The surface this binder covered was one face of a helix and the loop region following it, on a methylated-DNA-[protein]-cysteine S-methyltransferase DNA binding domain-containing protein from the Microgenomates group. Every structure and effect here was predicted by computer, and none was measured.

Target: MQDQLKQRIIEIVKKIPAGKVATYGQIAEMVGIRDARMVARAISGNEDPEIPCHRLVKADGLLALNYSKGDWREDRKKLLLEGVGFLAERRVDLERSRCEY

Starting 65-residue minibinder: SEEEEREKEIKELKEQIVDLIFKLGELKYDKKFIEIDNKYKGKPAYVKELKKYLKKLKKVYKKRQ

This is the structural model for those sequences.
């Protein structure tokens, strides 16, 4: 993955405010790529606490399993503390909490 | 400062609430917590409402033991 593409993705993710989430597809569209899995790969294994990877969700609001230090339960805790609501145990209410671009 | 102590108190209350919500495991507790945030966050009654909800959740959890 090109370093420039990865940095663009990281910069967008850093700007997702607390209380909001974005889908991997939203980020992919913003950086001009068709494959949202490239967004997931760009942040995979991230250890920088300044990058709020817990604010990225899959399509339909599903929590990702592999982008935080813990499991999806840690992401759920962080999101709930930030005021993000849920429709199911692993599904964020995107209608209320999706970041708008 | 008073503002720092208030923010620390809010953080501690919310952490305790979220921990109990996870132990209880039902979405209705999440929804009530989010309703309290939506209605009271940034208002004088916020800490009071968080304390009231925490007390309720403690009672519910204790009854299940």
């Amino acid at each position: 993955m090109q370093d420039q593409l990865k940095q663009r993705i990281i910069e967008i993710v850093k700007k997702i405010p607390a209380g909001k989430v974005a889908t991997y597809g939203q980020i992919a569209e913003m950086v001009g790529i068709r494959d949202a899995r490239m967004v997931a790969r760009a942040i995979s294994g991230n250890e920088d606490p300044e990058i709020p990877c817990h604010r990225l969700v899959k399509a339909d609001g599903l929590l990702a399993l592999n982008y935080s230090k813990g499991d999806w339960r840690e992401d759920r805790k962080k999101l709930l503390l930030e005021g993000v609501g849920f429709l199911a145990e692993r599904r964020v209410d995107l209608e209320r909490s999706r970041c708008e671009y | 400062s008073e503002e720092e102590e208030r923010e620390k108190e809010i953080k501690e209350l919310k952490e305790q609430i979220v921990d109990l919500i996870f132990k209880l495991g039902e979405l209705k507790y999440d929804k009530k917590f989010i309703e309290i945030d939506n209605k009271y966050k940034g208002k004088p009654a916020y800490v009071k409402e968080l304390k009231k909800y925490l007390k309720k959740l403690k009672k519910v959890y204790k009854k299940r033991q």

Each mutant was compared with the baseline, the best design up to that point. Residues are the binder's unless marked as the target's.

The first mutant was F22->Q/N38->W. F22, on helix 1, lay against target R73, R76 and K77, while N38, on helix 2, grazed target R96. Predicted binding came out better, making this the baseline. Q22 kept only target K77 and I21 lost target L80, but W38 rested against target R96. A polar residue may have suited the basic patch, and an indole can stack on arginine, though neither substitution was tested alone.

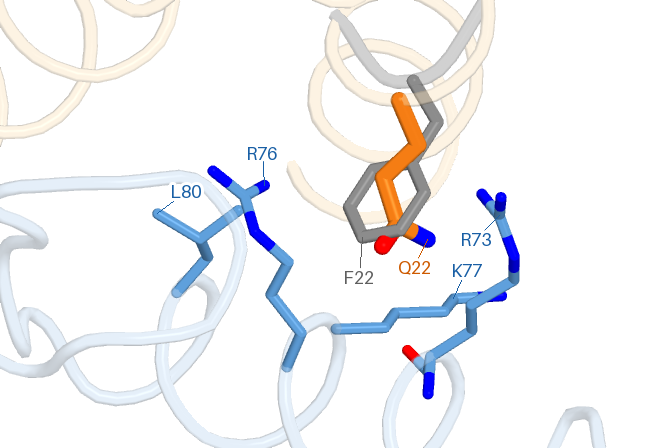
F22->Q, with the old side chain gray, the new one orange, and target R73, R76, K77 and L80 blue. Here and below, any dashes link polar atoms that lie close in one sampled model; the text follows the consensus of the predictions, so the two can differ.

D30->A removed a helix 2 aspartate that formed a salt bridge with target R76 and leaned on target L80. The way I see it, this was a predicted gain, and it was carried forward. A30 only brushed that leucine, while Q22 traded target K77 for a hydrogen bond to target R76. Perhaps holding a carboxylate against a hydrophobic side chain had cost more than the bridge repaid.

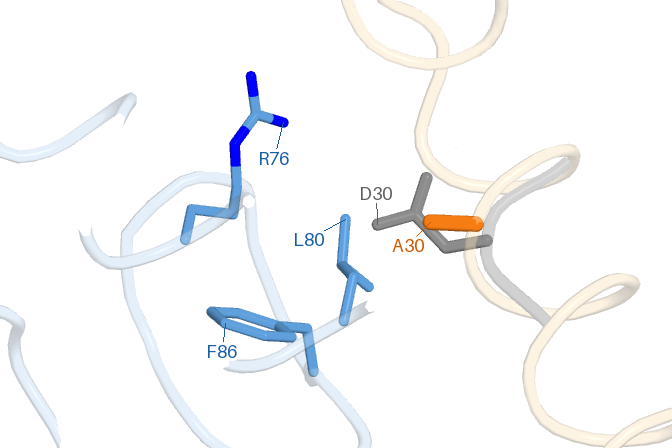
D30->A with target R76, L80 and F86.

K32->E reversed the charge of a helix 2 residue with no lasting target contact. This sequence was predicted to bind about as tightly, so the baseline stayed. The glutamate found no partner either.

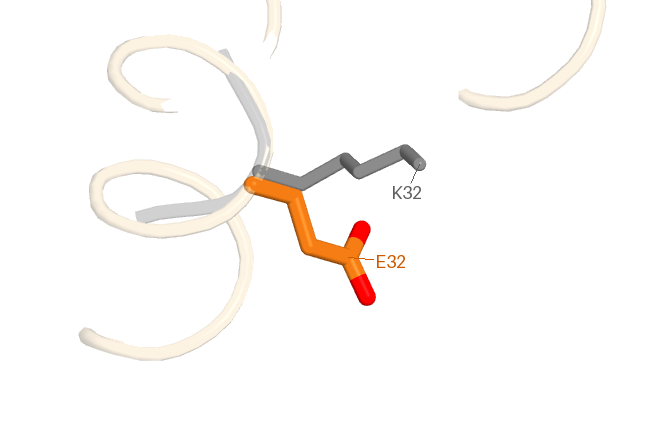
K32->E, with no target residue close enough to draw.

E15->N/Q22->V/L27->F spanned two helices. On helix 1, E15 touched target L81, and Q22 hydrogen-bonded to target R76 and the backbone of target R73. On helix 2, L27 nestled against the target's loop at F86, L87 and A88. Here's the deal: modelled binding was far worse. No reliable pose emerged. Valine's side chain cannot make glutamine's hydrogen bonds, but any of the three could have been responsible.

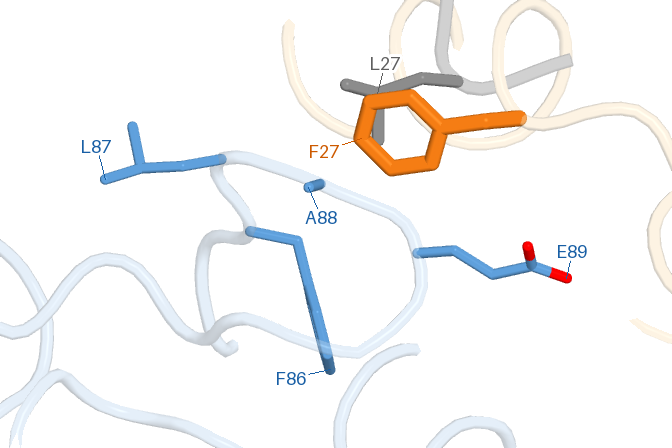
L27->F with target F86, L87, A88 and E89.

V60->A trimmed a helix 3 residue that had no steady contact with the target. It seemed to leave predicted affinity intact and was not kept. A60 likewise stayed out of the interface.

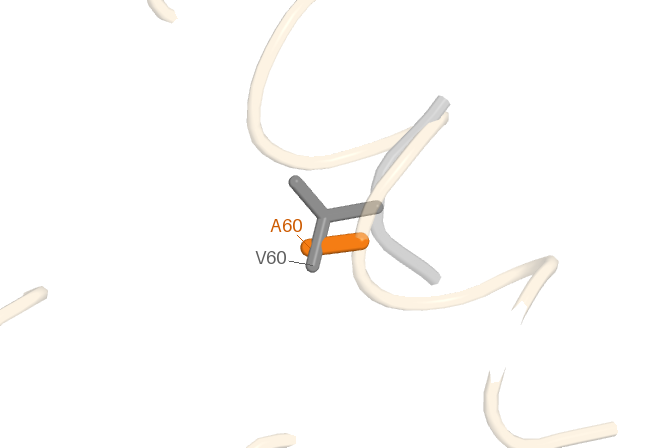
V60->A, with no target residue within drawing range.

L27->V/F33->A/I34->V shrank three helix 2 side chains. L27 sat on the target loop, F33 skimmed target L80, and I34 covered target L80, G83, V84 and G85. Computed binding strength fell sharply. V27 lost target L87, A33 had no steady partner, and V34 retained only target G85. K14 also lost its packing against target L81, and W38 its hydrogen bond to the backbone of target G83. The smaller residues probably left the loop poorly covered.

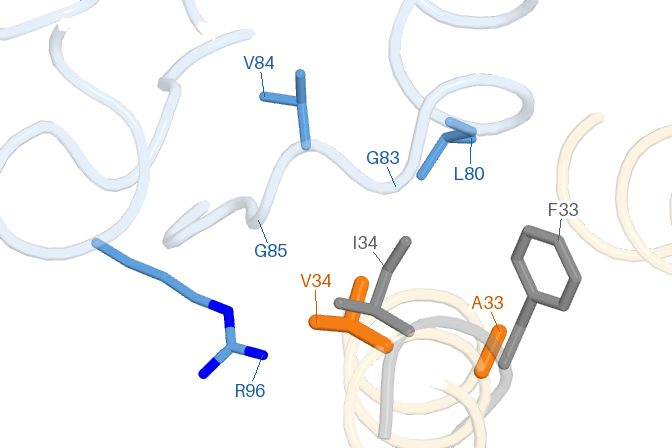
I34->V/F33->A with target L80, G83, V84, G85 and R96.

K31->Q replaced a helix 2 lysine that just reached target F86. Against the baseline, the prediction came back equivalent, so it was set aside. Q31 hydrogen-bonded to that residue's backbone, perhaps gaining little over the water it displaced.

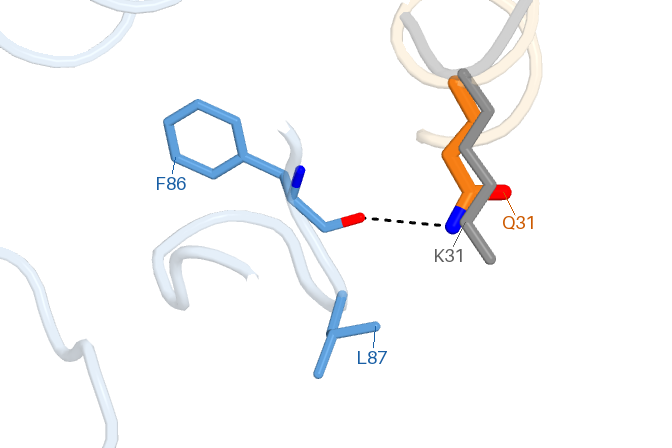
K31->Q with target F86 and L87.

A30->W/W38->Y changed the alanine brushing target L80 and the tryptophan that bonded to the target's G83 backbone and lay against its G85 and R96. I read the result as a large loss in predicted binding. The binder could not be placed with confidence. W30 may have crowded the target helix, or tyrosine may have failed to reproduce the indole's contacts.

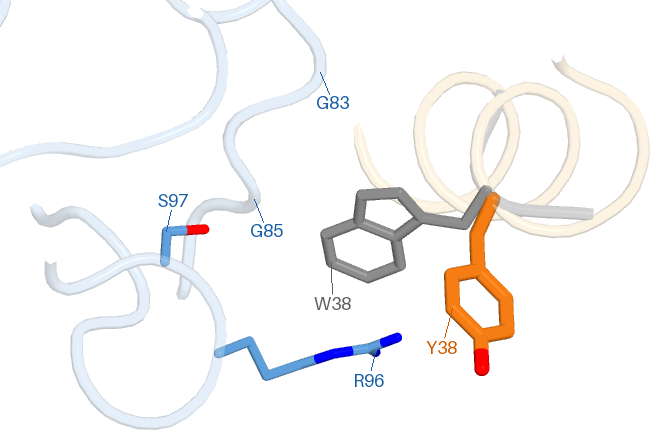
W38->Y, overlaid on the baseline pose, with target G83, G85, R96 and S97.

L27->Y changed only the leucine resting on target F86, L87 and A88. This sequence was predicted to bind far more loosely. With no dependable pose, I can only infer that the larger, polar-tipped ring fitted the loop poorly. The phenylalanine and valine mutants were consistent with a preference for leucine's shape, though both carried other substitutions.

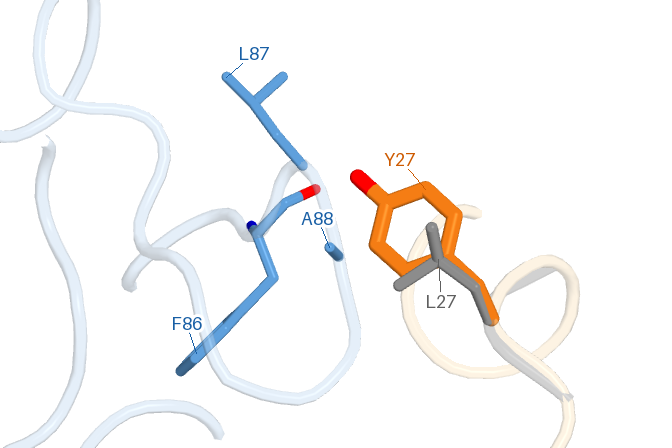
L27->Y, overlaid on the baseline pose, with target F86, L87 and A88.

K14->I/K31->N replaced two lysines. K14, on helix 1, lay along target L81 and hydrogen-bonded to its backbone, while K31 grazed target F86. The upshot was much worse expected binding. The pose was uncertain. Isoleucine's side chain cannot donate that hydrogen bond, which is a plausible cause, but N31 was never tested separately.

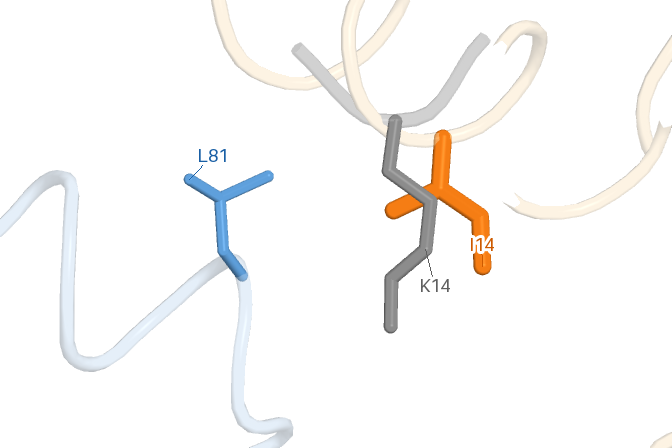
K14->I with target L81.

E15->S/Q22->D/W38->N altered the residues meeting target L81, target R73 and R76, and target G83, G85 and R96, respectively. It appeared to diminish predicted affinity greatly. No convincing complex formed in the model. All three replacements were shorter, so several contacts may have fallen out of reach together.

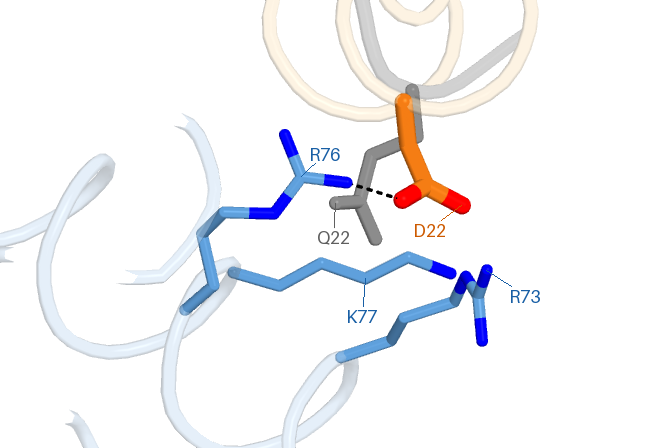
Q22->D with target R73, R76 and K77.

K14->R/E15->Q/Q22->K changed two neighbors of target L81 and the glutamine bonded to target R73 and R76. Modelled binding strength dropped steeply. There was no trustworthy pose, but extra positive charge facing a basic target helix could have been repulsive.

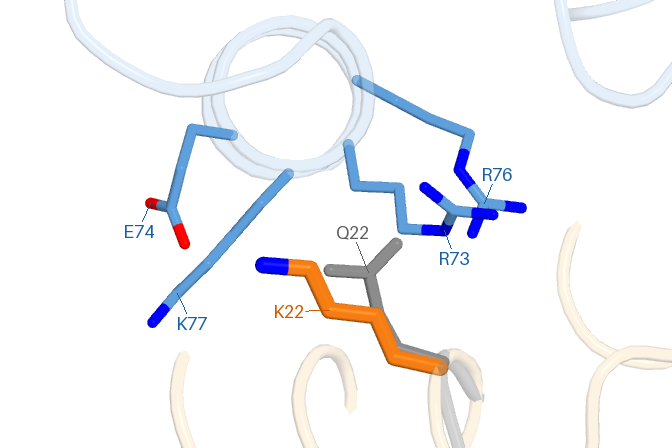
Q22->K, overlaid on the baseline pose, with target R73, E74, R76 and K77.

E15->K/K31->Q swapped the glutamate against target L81 and the lysine skimming target F86. Predicted binding came out far below the baseline. The model settled on no clear placement. Since K31->Q alone was neutral, suspicion fell on E15->K, whose positive charge may have been unwelcome near the basic helix.

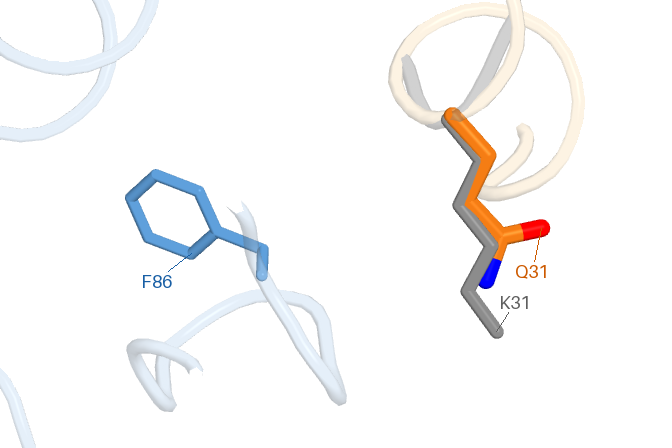
K31->Q, overlaid on the baseline pose, with target F86.

D19->F replaced the helix 1 aspartate that formed a salt bridge with target K77. To my eye, this was a major predicted loss. No credible pose remained. This substitution stood alone, suggesting that the charge pair mattered, that a bulky ring did not fit, or both.

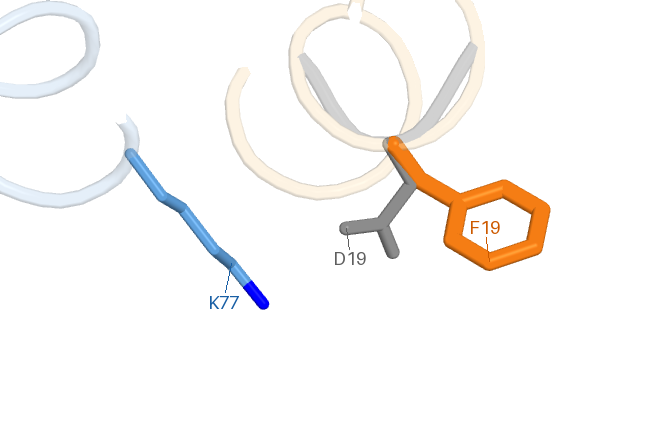
D19->F, overlaid on the baseline pose, with target K77.

K31->Q/K32->E/D37->L lay entirely on helix 2, where K31 grazed target F86, K32 had no steady partner and D37 just reached target G83. This sequence was predicted to bind more tightly and became the baseline. Q31 bonded to the backbone of target F86, E32 stayed free, and L37 lightly touched target L80 and G83. Nearby, A30 settled against target L80 and E35 formed a salt bridge with target R96. The first two substitutions had each been neutral, so a hydrophobic residue at 37 may have helped, although the gain could have required the combination.

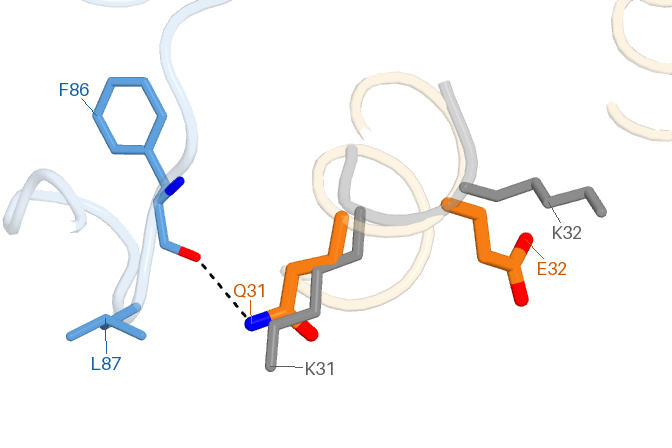
K31->Q/K32->E with target F86 and L87.

K8->R changed a helix 1 lysine with no lasting target contact. The story here was much the same predicted binding, so the baseline held. R8 found no partner, and firmer contact between E15 and target L81 brought no evident benefit.

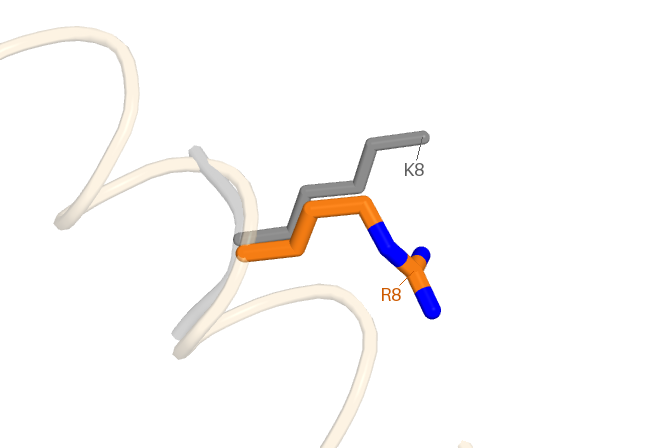
K8->R, with no target residue near enough to show.

E15->Q/D19->G/Q22->L changed three helix 1 residues: E15 brushed target L81, D19 paired with target K77, and Q22 bonded to target R73 and R76. It seemed to diminish computed affinity. Q15 kept its light contact, G19 lost the salt bridge, and L22 leaned on target K77 without hydrogen bonds. V18 also lost target K77, and A30 its packing on target L80. The missing polar interactions were a likely cause, and glycine may have loosened the helix.

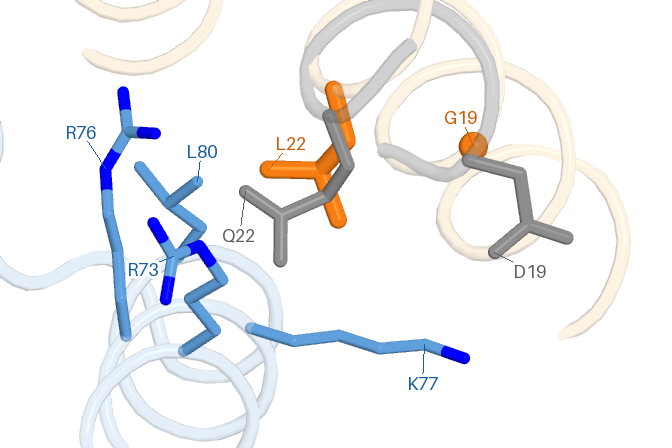
Q22->L/D19->G with target R73, R76, K77 and L80.

The best design overall carried F22->Q/D30->A/K31->Q/K32->E/D37->L/N38->W. It had a confidently modelled interface and was predicted to bind far better than the start.

Final sequence: SEEEEREKEIKELKEQIVDLIQKLGELKYAQEFIEILWKYKGKPAYVKELKKYLKKLKKVYKKRQ

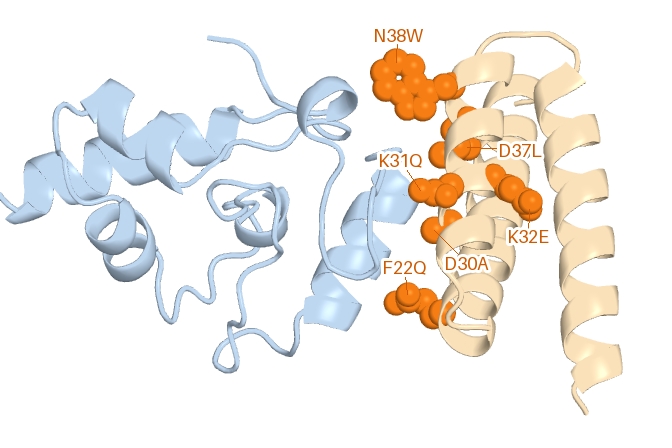
The final complex, with the target pale blue, the binder pale orange, and side chains that differ from the start as orange spheres.

Along the target helix, the predictions favored polar partners around a hydrophobic center. V18 lay against target K77, L80 and L81, flanked by K14 donating to the target's L81 backbone, acidic D19 pairing with its K77, and Q22 bonding to its R76 and R73 backbone. A small, uncharged residue at 30 suited target L80.

Across the target loop, they favored aliphatic L27 and I34, plus tryptophan at 38 to reach both the target's G83 backbone and R96. Q31 and E35 added polar links to target F86 and R96, though Q31 alone gave no gain. Single substitutions at 8, 32 and 60 made little difference.

The clearest things to avoid were tyrosine at 27 and phenylalanine at 19. Combined mutants also argued, less directly, against added positive charge at 15 or 22, bulk at 30, smaller hydrophobic residues along helix 2, and giving up the hydrogen bonds at 14, 22 and 38.